A tyrosine stands on a helix near the end of the target chain, among lysines, glutamates and methionines. The target is an NADPH-dependent FMN reductase-like domain-containing protein from unclassified Candidatus Bathyarchaeota, possibly shown as just one domain.

Target: MKVLGVVGSPRKKSNTDILIDEVLQGSKAAGAEFDKIFLNDLKIKPCQAECSDYCKKIGYCKINDDMSPLYDKLFESDAIILGTPVYWYGPSAQLKTFIDRWYAFCHPKHVQKMKGKIFVLIAPLEETDKSAAQPLVNMIKKSLDYLDSKFHAKLIVSAGEKGEVKKNEQAMKEAYKIGMKLKL

Starting binder, a 94-residue minibinder: GDEVFRIEDGNLEYNLSKPNYDPDVQNASIVFEVLLEVFEDLLEDFKEQLKEADPDSKEAKRLRRMIKQLKKAIKEAKKMIKEAEKEEEEEENN

In silico complex, binder last:
């Protein structure tokens, strides 16, 4: 099993980054191979919407940037861990930009490569009321339904300070458990 | 390999002596606690599947074998948790 961690947080060592690492370690304990990408290190342009028929016909975007090699990484992965803080009830700009570029593979012959893939959402937020993440959860579910992918699990964690989640034993255990159960 | 457990051909394989964890973010007792929870979840799932299976089928035979193996693994994981808690108490008291 190949697992891809996608860090949507703008900051390294953030709660998002820490929780994704814990999921990936749990997956390794269950015999998975993993890779991790940190979106804020990458130069990914927003979808330009200028060539919708071209990219749907080819299955790749005309924009040659740091998104270009990520399409094959997505297709080759069995499980994808999406991590983002909750910014204004949605994903980070970094994660949303990445997701918008999925338009390039929405042609029926390419979207089949996404069918049955396992997705996990990791979303720390500052508020104690976790319902603030519900619009993000809904956006992800709708997107995965379109891809005929599996929304396998989510972990929504209240954590205000950078790195605070390391001291949240319950959240760290749940992240590790999610990783161990990806192929179950 | 390096995995802590694997299910293959109706057999559960596991290694509790060398857990694959990052010591910077976890201690040994927490790793065994998570593994125990995973084994308990699997046991309940296989018991439910067994209730629905034809008792004379190959699938029912595999499920019974895996249930027996999981019960043994759960007992061993509980033992590892006890030993890890003892070691932590001794270190705190020194």
């Amino acid at each position: 099993m190949k697992v891809l961690g996608v860090v949507g947080s703008p900051r390294k060592k953030s709660n998002t980054d820490i929780l994704i690492d814990e999921v990936l370690q749990g997956s390794k304990a269950a015999g998975a191979e993993f890779d991790k990408i940190f979106l804020n290190d990458l130069k990914i342009k927003p979808c330009q919407a200028e060539c919708s028929d071209y990219c749907k016909k080819i299955g790749y975007c005309k924009i040659n940037d740091d998104m270009s090699p990520l399409y094959d990484k997505l297709f080759e992965s069995d499980a994808i861990i999406l991590g983002t803080p909750v910014y204004w009830y949605g994903p980070s700009a970094q994660l949303k930009t990445f997701i918008d570029r999925w338009y390039a593979f929405c042609h029926p012959k390419h979207v089949q490569k996404m069918k049955g893939k396992i997705f996990v959402l990791i979303a720390p937020l500052e508020e104690t009321d976790k319902s603030a993440a519900q619009p993000l959860v809904n956006m992800i579910k709708k997107s995965l339904d379109y891809l005929d992918s599996k929304f396998h699990a989510k972990l929504i964690v209240s954590a205000g300070e950078k790195g605070e989640v390391k001291k949240n034993e319950q959240a760290m255990k749940e992240a590790y458990k999610i990783g161990m159960k990806l192929k179950l | 390999g390096d995995e802590v457990f694997r299910i293959e051909d109706g057999n559960l394989e596991y290694n509790l002596s060398k857990p694959n964890y990052d010591p910077d973010v976890q201690n040994a007792s927490i790793v065994f606690e998570v593994l125990l929870e995973v084994f308990e979840d699997l046991l309940e799932d296989f018991k439910e599947q067994l209730k629905e299976a034809d008792p004379d089928s190959k699938e029912a035979k595999r499920l019974r074998r895996m249930i027996k193996q999981l019960k043994k693994a759960i007992k061993e994981a509980k033992k590892m948790i006890k030993e890890a808690e003892k070691e932590e108490e001794e270190e705190e008291n020194n």

All structures and outcomes here are computed, and none has been confirmed by experiment. Each variant changes the template, the best design so far, and is compared with it.

## Variant 1

Q: The starting binder has no reliable modelled placement on the target. What does Val38→Phe, in its first helix, do?

A: It comes out behind in the prediction and is dropped. The placement remains uncertain, so contacts cannot explain why.

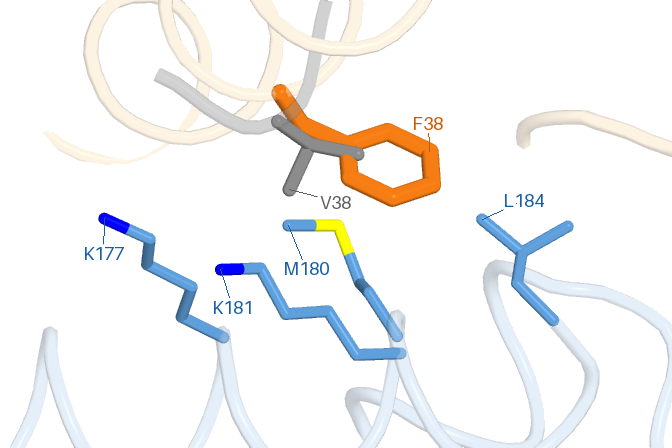
Val38→Phe with target Lys177, Met180, Lys181 and Leu184; in the close-ups, old side chains are gray, new ones orange and target residues blue. In every panel, a dashed line is a polar contact in that particular model; only those that persist from model to model count as bonds in the text.

## Variant 2

Q: What follows from Val31→Arg and Glu33→Ser, both in the first helix of the still unplaced binder?

A: Predicted binding is stronger, and both changes enter the template. The binder now docks, with Arg31 forming a salt bridge to target Glu22 and resting against target Tyr176, while Ser33 grazes target Lys173. Arginine's long, positively tipped side chain plausibly suits an acid beside a ring, though neither change is tested alone.

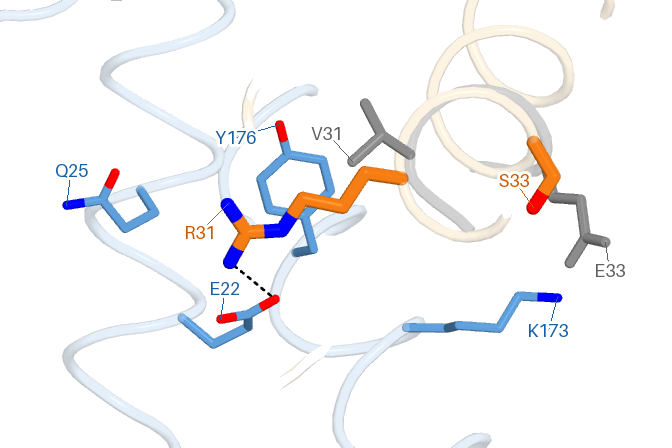
Val31→Arg and Glu33→Ser with target Glu22, Gln25, Lys173 and Tyr176.

## Variant 3

Q: Binder Phe5, in the first strand, lies against target Ala30 and Met180 and makes a backbone hydrogen bond to target Ala29. How does Phe5→Ala fare?

A: It is predicted to be tolerated, with no real gain, so Phe5 stays. The backbone bond survives, and binder Val38 gains contact with target Leu184, which may offset the lost ring packing.

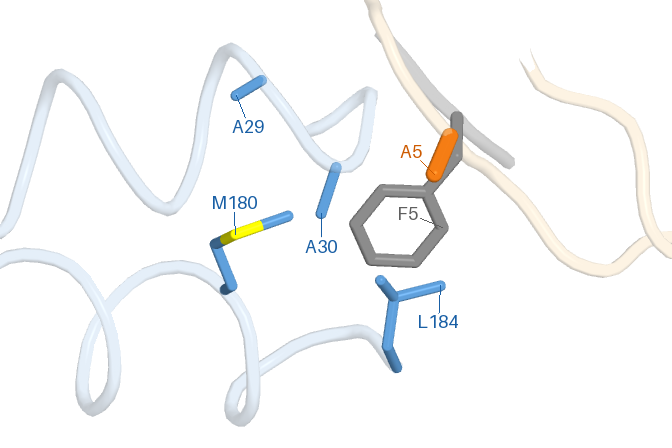
Phe5→Ala with target Ala29, Ala30, Met180 and Leu184.

## Variant 4

Q: Binder Gln26, in a loop, leans on target Met172. What is the effect of Gln26→Gly?

A: Predicted affinity falls, and the template stands. Glycine makes no lasting contact, and it may also loosen the loop.

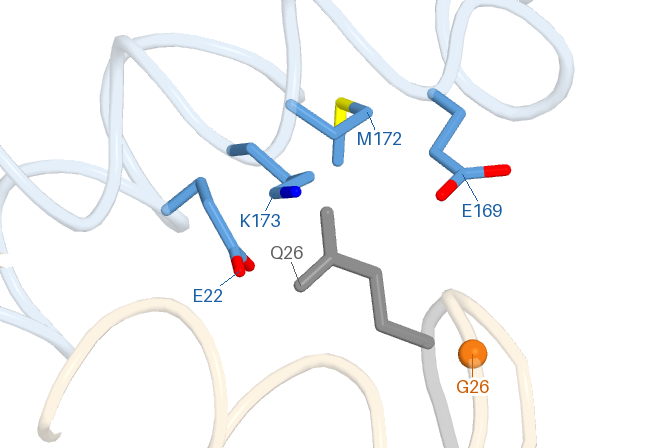
Gln26→Gly with target Glu22, Glu169, Met172 and Lys173.

## Variant 5

Q: Binder Phe5 meets target Ala29, Ala30 and Met180, and loop residue Asp24 brushes target Lys166. What about Phe5→Arg with Asp24→Glu?

A: The pair is predicted to be severely damaging and is discarded. The binder loses its defined placement. Since alanine is tolerated at position 5, a bulky charge on a nonpolar patch is a likelier problem than the missing ring, but Glu24 may contribute.

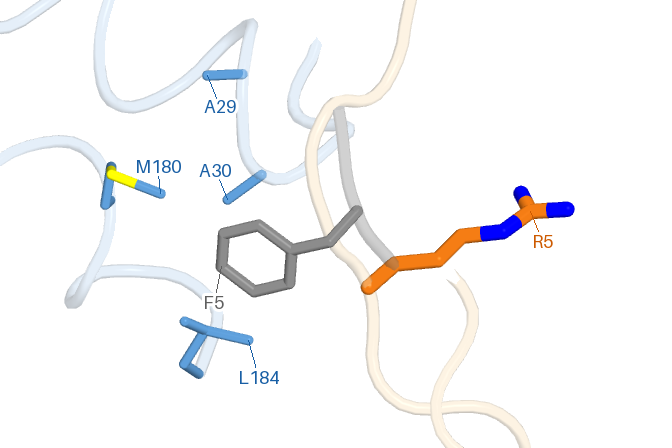
Phe5→Arg with target Ala29, Ala30, Met180 and Leu184.

## Variant 6

Q: Binder Glu8, in the first strand, has no persistent target contact. What does Glu8→Gln do?

A: It is predicted to be harmless but no improvement, and is not kept. Glutamine also stays clear of the target, so this charge seems unimportant.

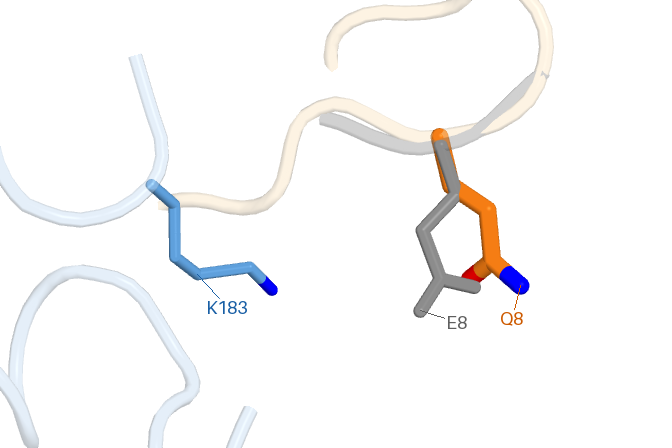
Glu8→Gln with target Lys183.

## Variant 7

Q: Binder loop residue Asn20 grazes target Tyr176, while Arg31 engages that ring and target Glu22. How do Asn20→Glu and Arg31→Val fare together?

A: Predicted binding is weaker, so neither is adopted. Docking becomes uncertain. Valine cannot make arginine's salt bridge, a likely cause, although the added acid could also matter.

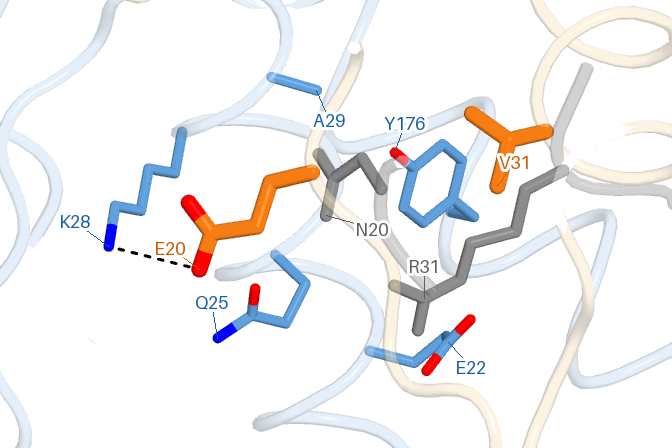
Asn20→Glu and Arg31→Val with target Glu22, Gln25, Lys28 and Tyr176.

## Variant 8

Q: Binder Val25, in a loop, touches target Met172. In the first helix, Leu35 touches target Met180, and Val38 touches both Met180 and Lys181. What comes of Val25→His, Leu35→Ile and Val38→Glu?

A: The variant comes out behind in the prediction, with no dependable placement, and is dropped. Putting polar groups against methionines may be costly, but the changes cannot be separated.

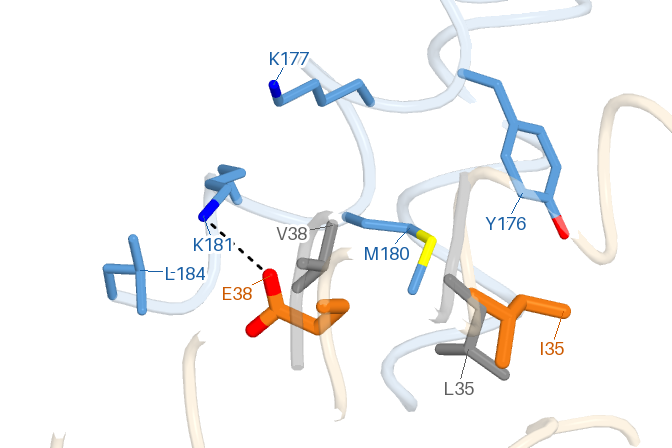
Leu35→Ile and Val38→Glu with target Tyr176, Met180, Lys181 and Leu184.

## Variant 9

Q: In the binder's first helix, Ile30 lies against target Glu169 and Lys173, and Arg31 against target Glu22 and Tyr176. What do Ile30→Thr and Arg31→Thr do?

A: Predicted affinity falls, and the template is unchanged. Thr31 packs against Tyr176 and hydrogen-bonds to it, but the salt bridge is gone, and Thr30 loses touch with the target. Either loss could be responsible.

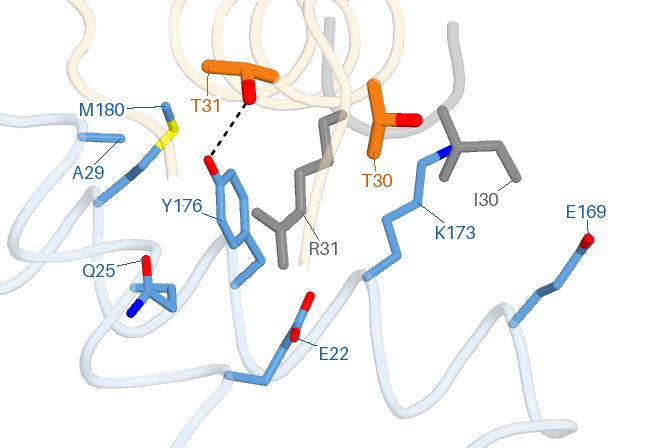
Ile30→Thr and Arg31→Thr with target Glu22, Glu169, Lys173 and Tyr176.

## Variant 10

Q: Binder Val34, in the first helix, sits against target Lys173, Tyr176 and Lys177. What is the result of Val34→Ala?

A: It is predicted to be advantageous and joins the template. Ala34 still touches Lys173 and Tyr176, though both it and binder Asp41 lose their hold on Lys177, the latter a salt bridge. Lost contacts do not explain a gain; perhaps the smaller, helix-favoring alanine lets the helices fit better.

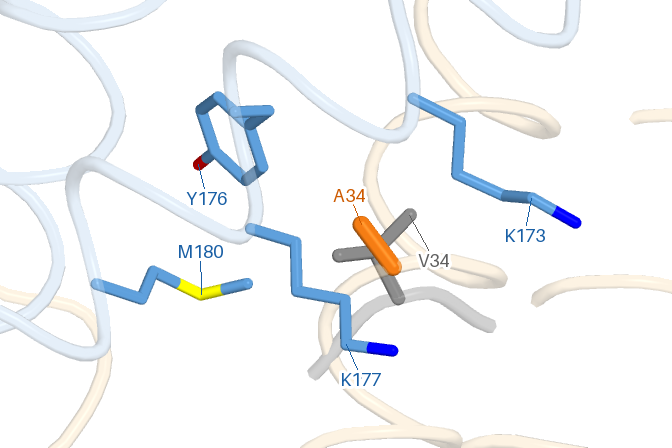
Val34→Ala with target Lys173, Tyr176, Lys177 and Met180.

## Variant 11

Q: Binder loop residue Asp2 touches target Lys28 and forms a salt bridge with it, and Ala34 meets target Lys173 and Tyr176. What about Asp2→Glu with Ala34→Leu?

A: Predicted binding is far weaker, and both are discarded. No reliable placement remains. Leucine probably crowds a spot where alanine already outperforms valine, though Glu2 cannot be excluded.

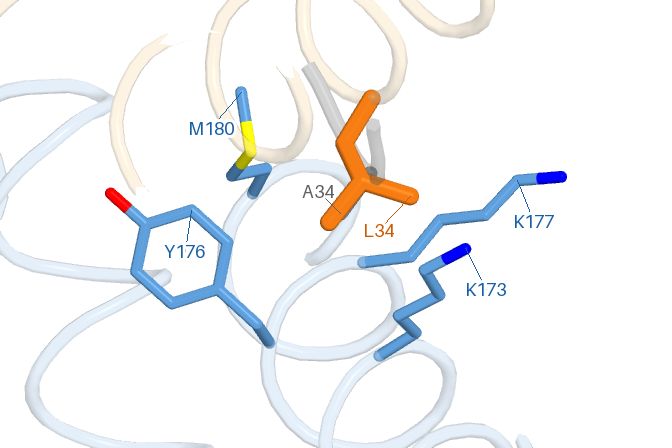
Ala34→Leu with target Lys173, Tyr176, Lys177 and Met180.

## Variant 12

Q: Binder Arg31 engages target Glu22 and Tyr176, and Glu37, on the same helix, forms salt bridges with target Lys173 and Lys177. How do Arg31→Val and Glu37→Gln fare?

A: They come out far behind in the prediction and are dropped. The docking is again unresolved. Both changes remove a charge that complements the target, which likely explains the loss without showing which matters more.

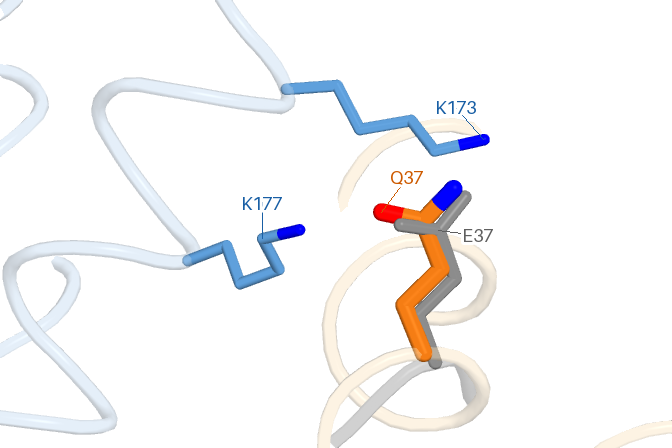
Glu37→Gln with target Lys173 and Lys177.

## Variant 13

Q: In the current template, binder Gln26 no longer touches the target consistently. What does Gln26→Thr do?

A: Predicted affinity rises, and Thr26 is carried forward. It only skims target Glu22 and Met172. Its branched side chain may steady the loop, the opposite of glycine's likely effect.

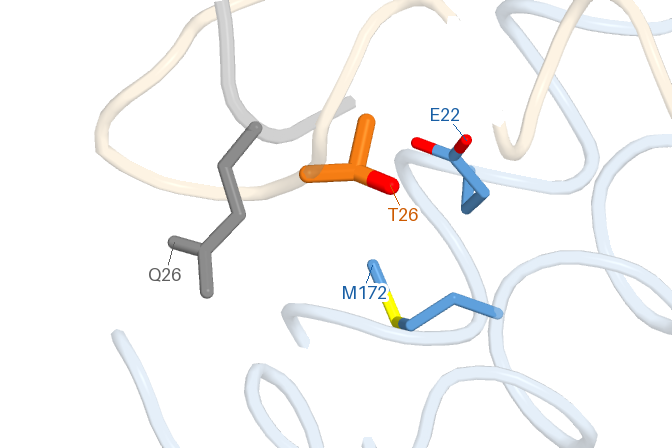
Gln26→Thr with target Glu22 and Met172, the old binder overlaid on the new pose.

## Variant 14

Q: Binder Ile7, in the first strand, lightly touches target Leu184. What follows from Ile7→Val?

A: The change is predicted to be harmful, so Ile7 stays. Valine actually packs more fully against Leu184, leaving the result unexplained by contacts.

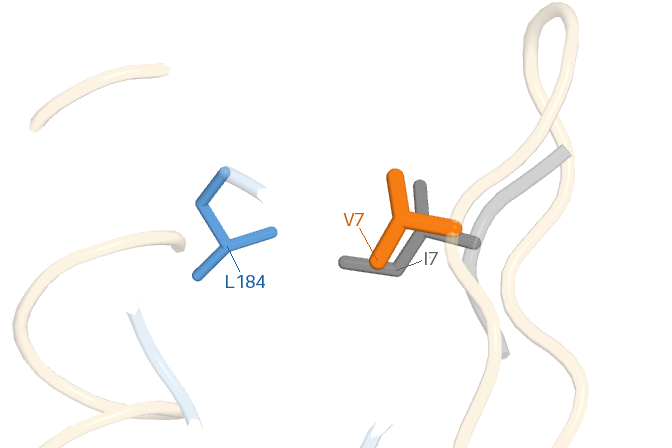
Ile7→Val with target Leu184.

## Variant 15

Q: Binder Thr26 skims target Glu22 and Met172. How does Thr26→Val compare?

A: Predicted binding is about the same, and the template keeps threonine. Valine rests on Met172. Their shared branched shape therefore seems to matter more than the hydroxyl.

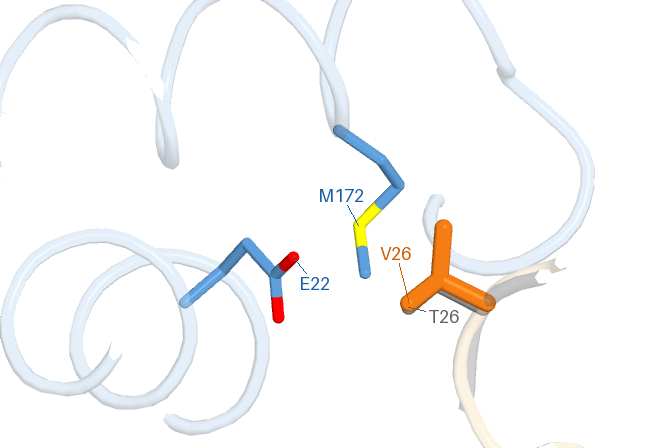
Thr26→Val with target Glu22 and Met172.

## Variant 16

Q: Binder Leu35 lies against target Met180. What is the effect of Leu35→Glu?

A: It is predicted to be damaging and is not kept. Glu35 touches Met180 and Tyr176 and hydrogen-bonds to the tyrosine. Binder Arg31 gains target Gln25, while Phe5 stops packing against target Ala29. Partly burying a charge probably costs more than the new bond returns.

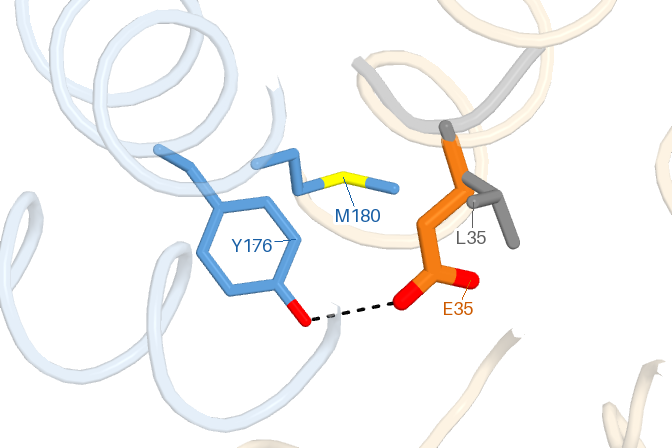
Leu35→Glu with target Tyr176 and Met180.

## Variant 17

Q: Binder Asn20 now brushes target Gln25, Lys28 and Tyr176. What does Asn20→Pro do?

A: Predicted binding is weaker, so Asn20 remains. Proline makes no stable contact and binder Phe5 loses its packing against target Ala29, although Asp24 gains a backbone hydrogen bond with target Lys166. The rigid ring may reshape the loop unfavorably.

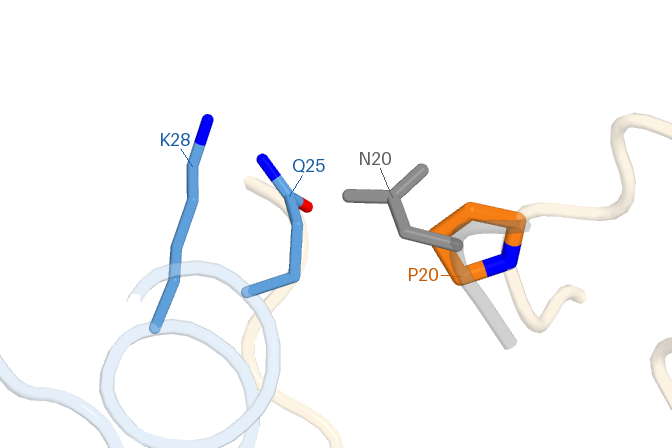
Asn20→Pro with target Gln25 and Lys28.

## Variant 18

Q: Binder Pro19, in a loop, and Leu70 and Glu91, in the second helix, have no lasting target contacts. What comes of Pro19→Leu, Leu70→Ala and Glu91→Ala?

A: The set is predicted to be helpful and becomes the template. Leu19 grazes target Tyr176, while neither alanine engages the target. Binder Asp24 gains a backbone hydrogen bond with target Lys166, but Asp2 leaves target Lys28, Phe5 stops packing against target Ala29, and Glu37 approaches the like-charged target Glu174. These mixed shifts give no clear explanation, and no single change can be credited.

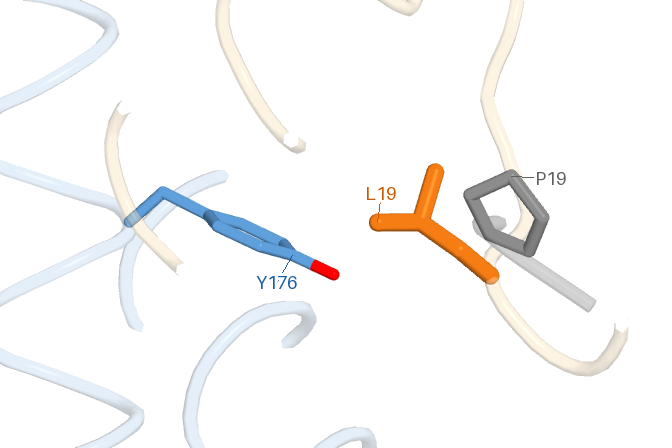
Pro19→Leu with target Tyr176.

## The resulting design

Variant 18 is the best overall, far ahead of the start in the prediction and with a confidently modelled interface. It carries Pro19→Leu, Gln26→Thr, Val31→Arg, Glu33→Ser, Val34→Ala, Leu70→Ala and Glu91→Ala.

Final binder: GDEVFRIEDGNLEYNLSKLNYDPDVTNASIRFSALLEVFEDLLEDFKEQLKEADPDSKEAKRLRRMIKQAKKAIKEAKKMIKEAEKEEEEAENN

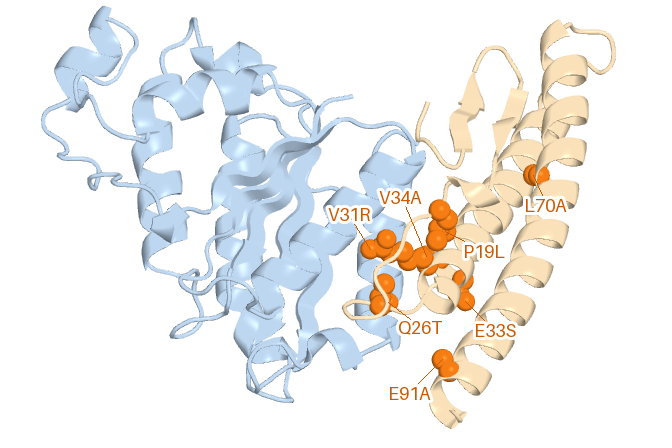
The final complex, with the target pale blue, the binder pale orange and side chains that differ from the start as orange spheres.

## What the target wants

The predictions favor a binder helix laid along the target helix bearing Tyr176, with a small residue at its center: alanine at binder position 34. Complementary charges flank it. Binder Arg31 reaches target Glu22 across Tyr176, Glu37 pairs with target Lys173 and Lys177, and Asp41 with target Lys177 and Lys181. Support for Arg31 and Glu37 comes from combined changes, and for Asp41 from the modelled structure alone.

Nonpolar side chains fill out this face: binder Ile30 against target Glu169, Met172 and Lys173, Leu35 and Val38 against Met180, and Leu42 against Leu184. At the edge, binder Val4 and Phe5 bond to target Ala29 through the backbone, and the Phe5 ring appears dispensable. The predictions also prefer isoleucine to valine at binder position 7, and threonine or valine at 26.

They argue against glutamate at binder position 35, glycine at 26 and proline at 20. Less certainly, they disfavor leucine at 34, arginine at 5 and removing the charges at 31 and 37.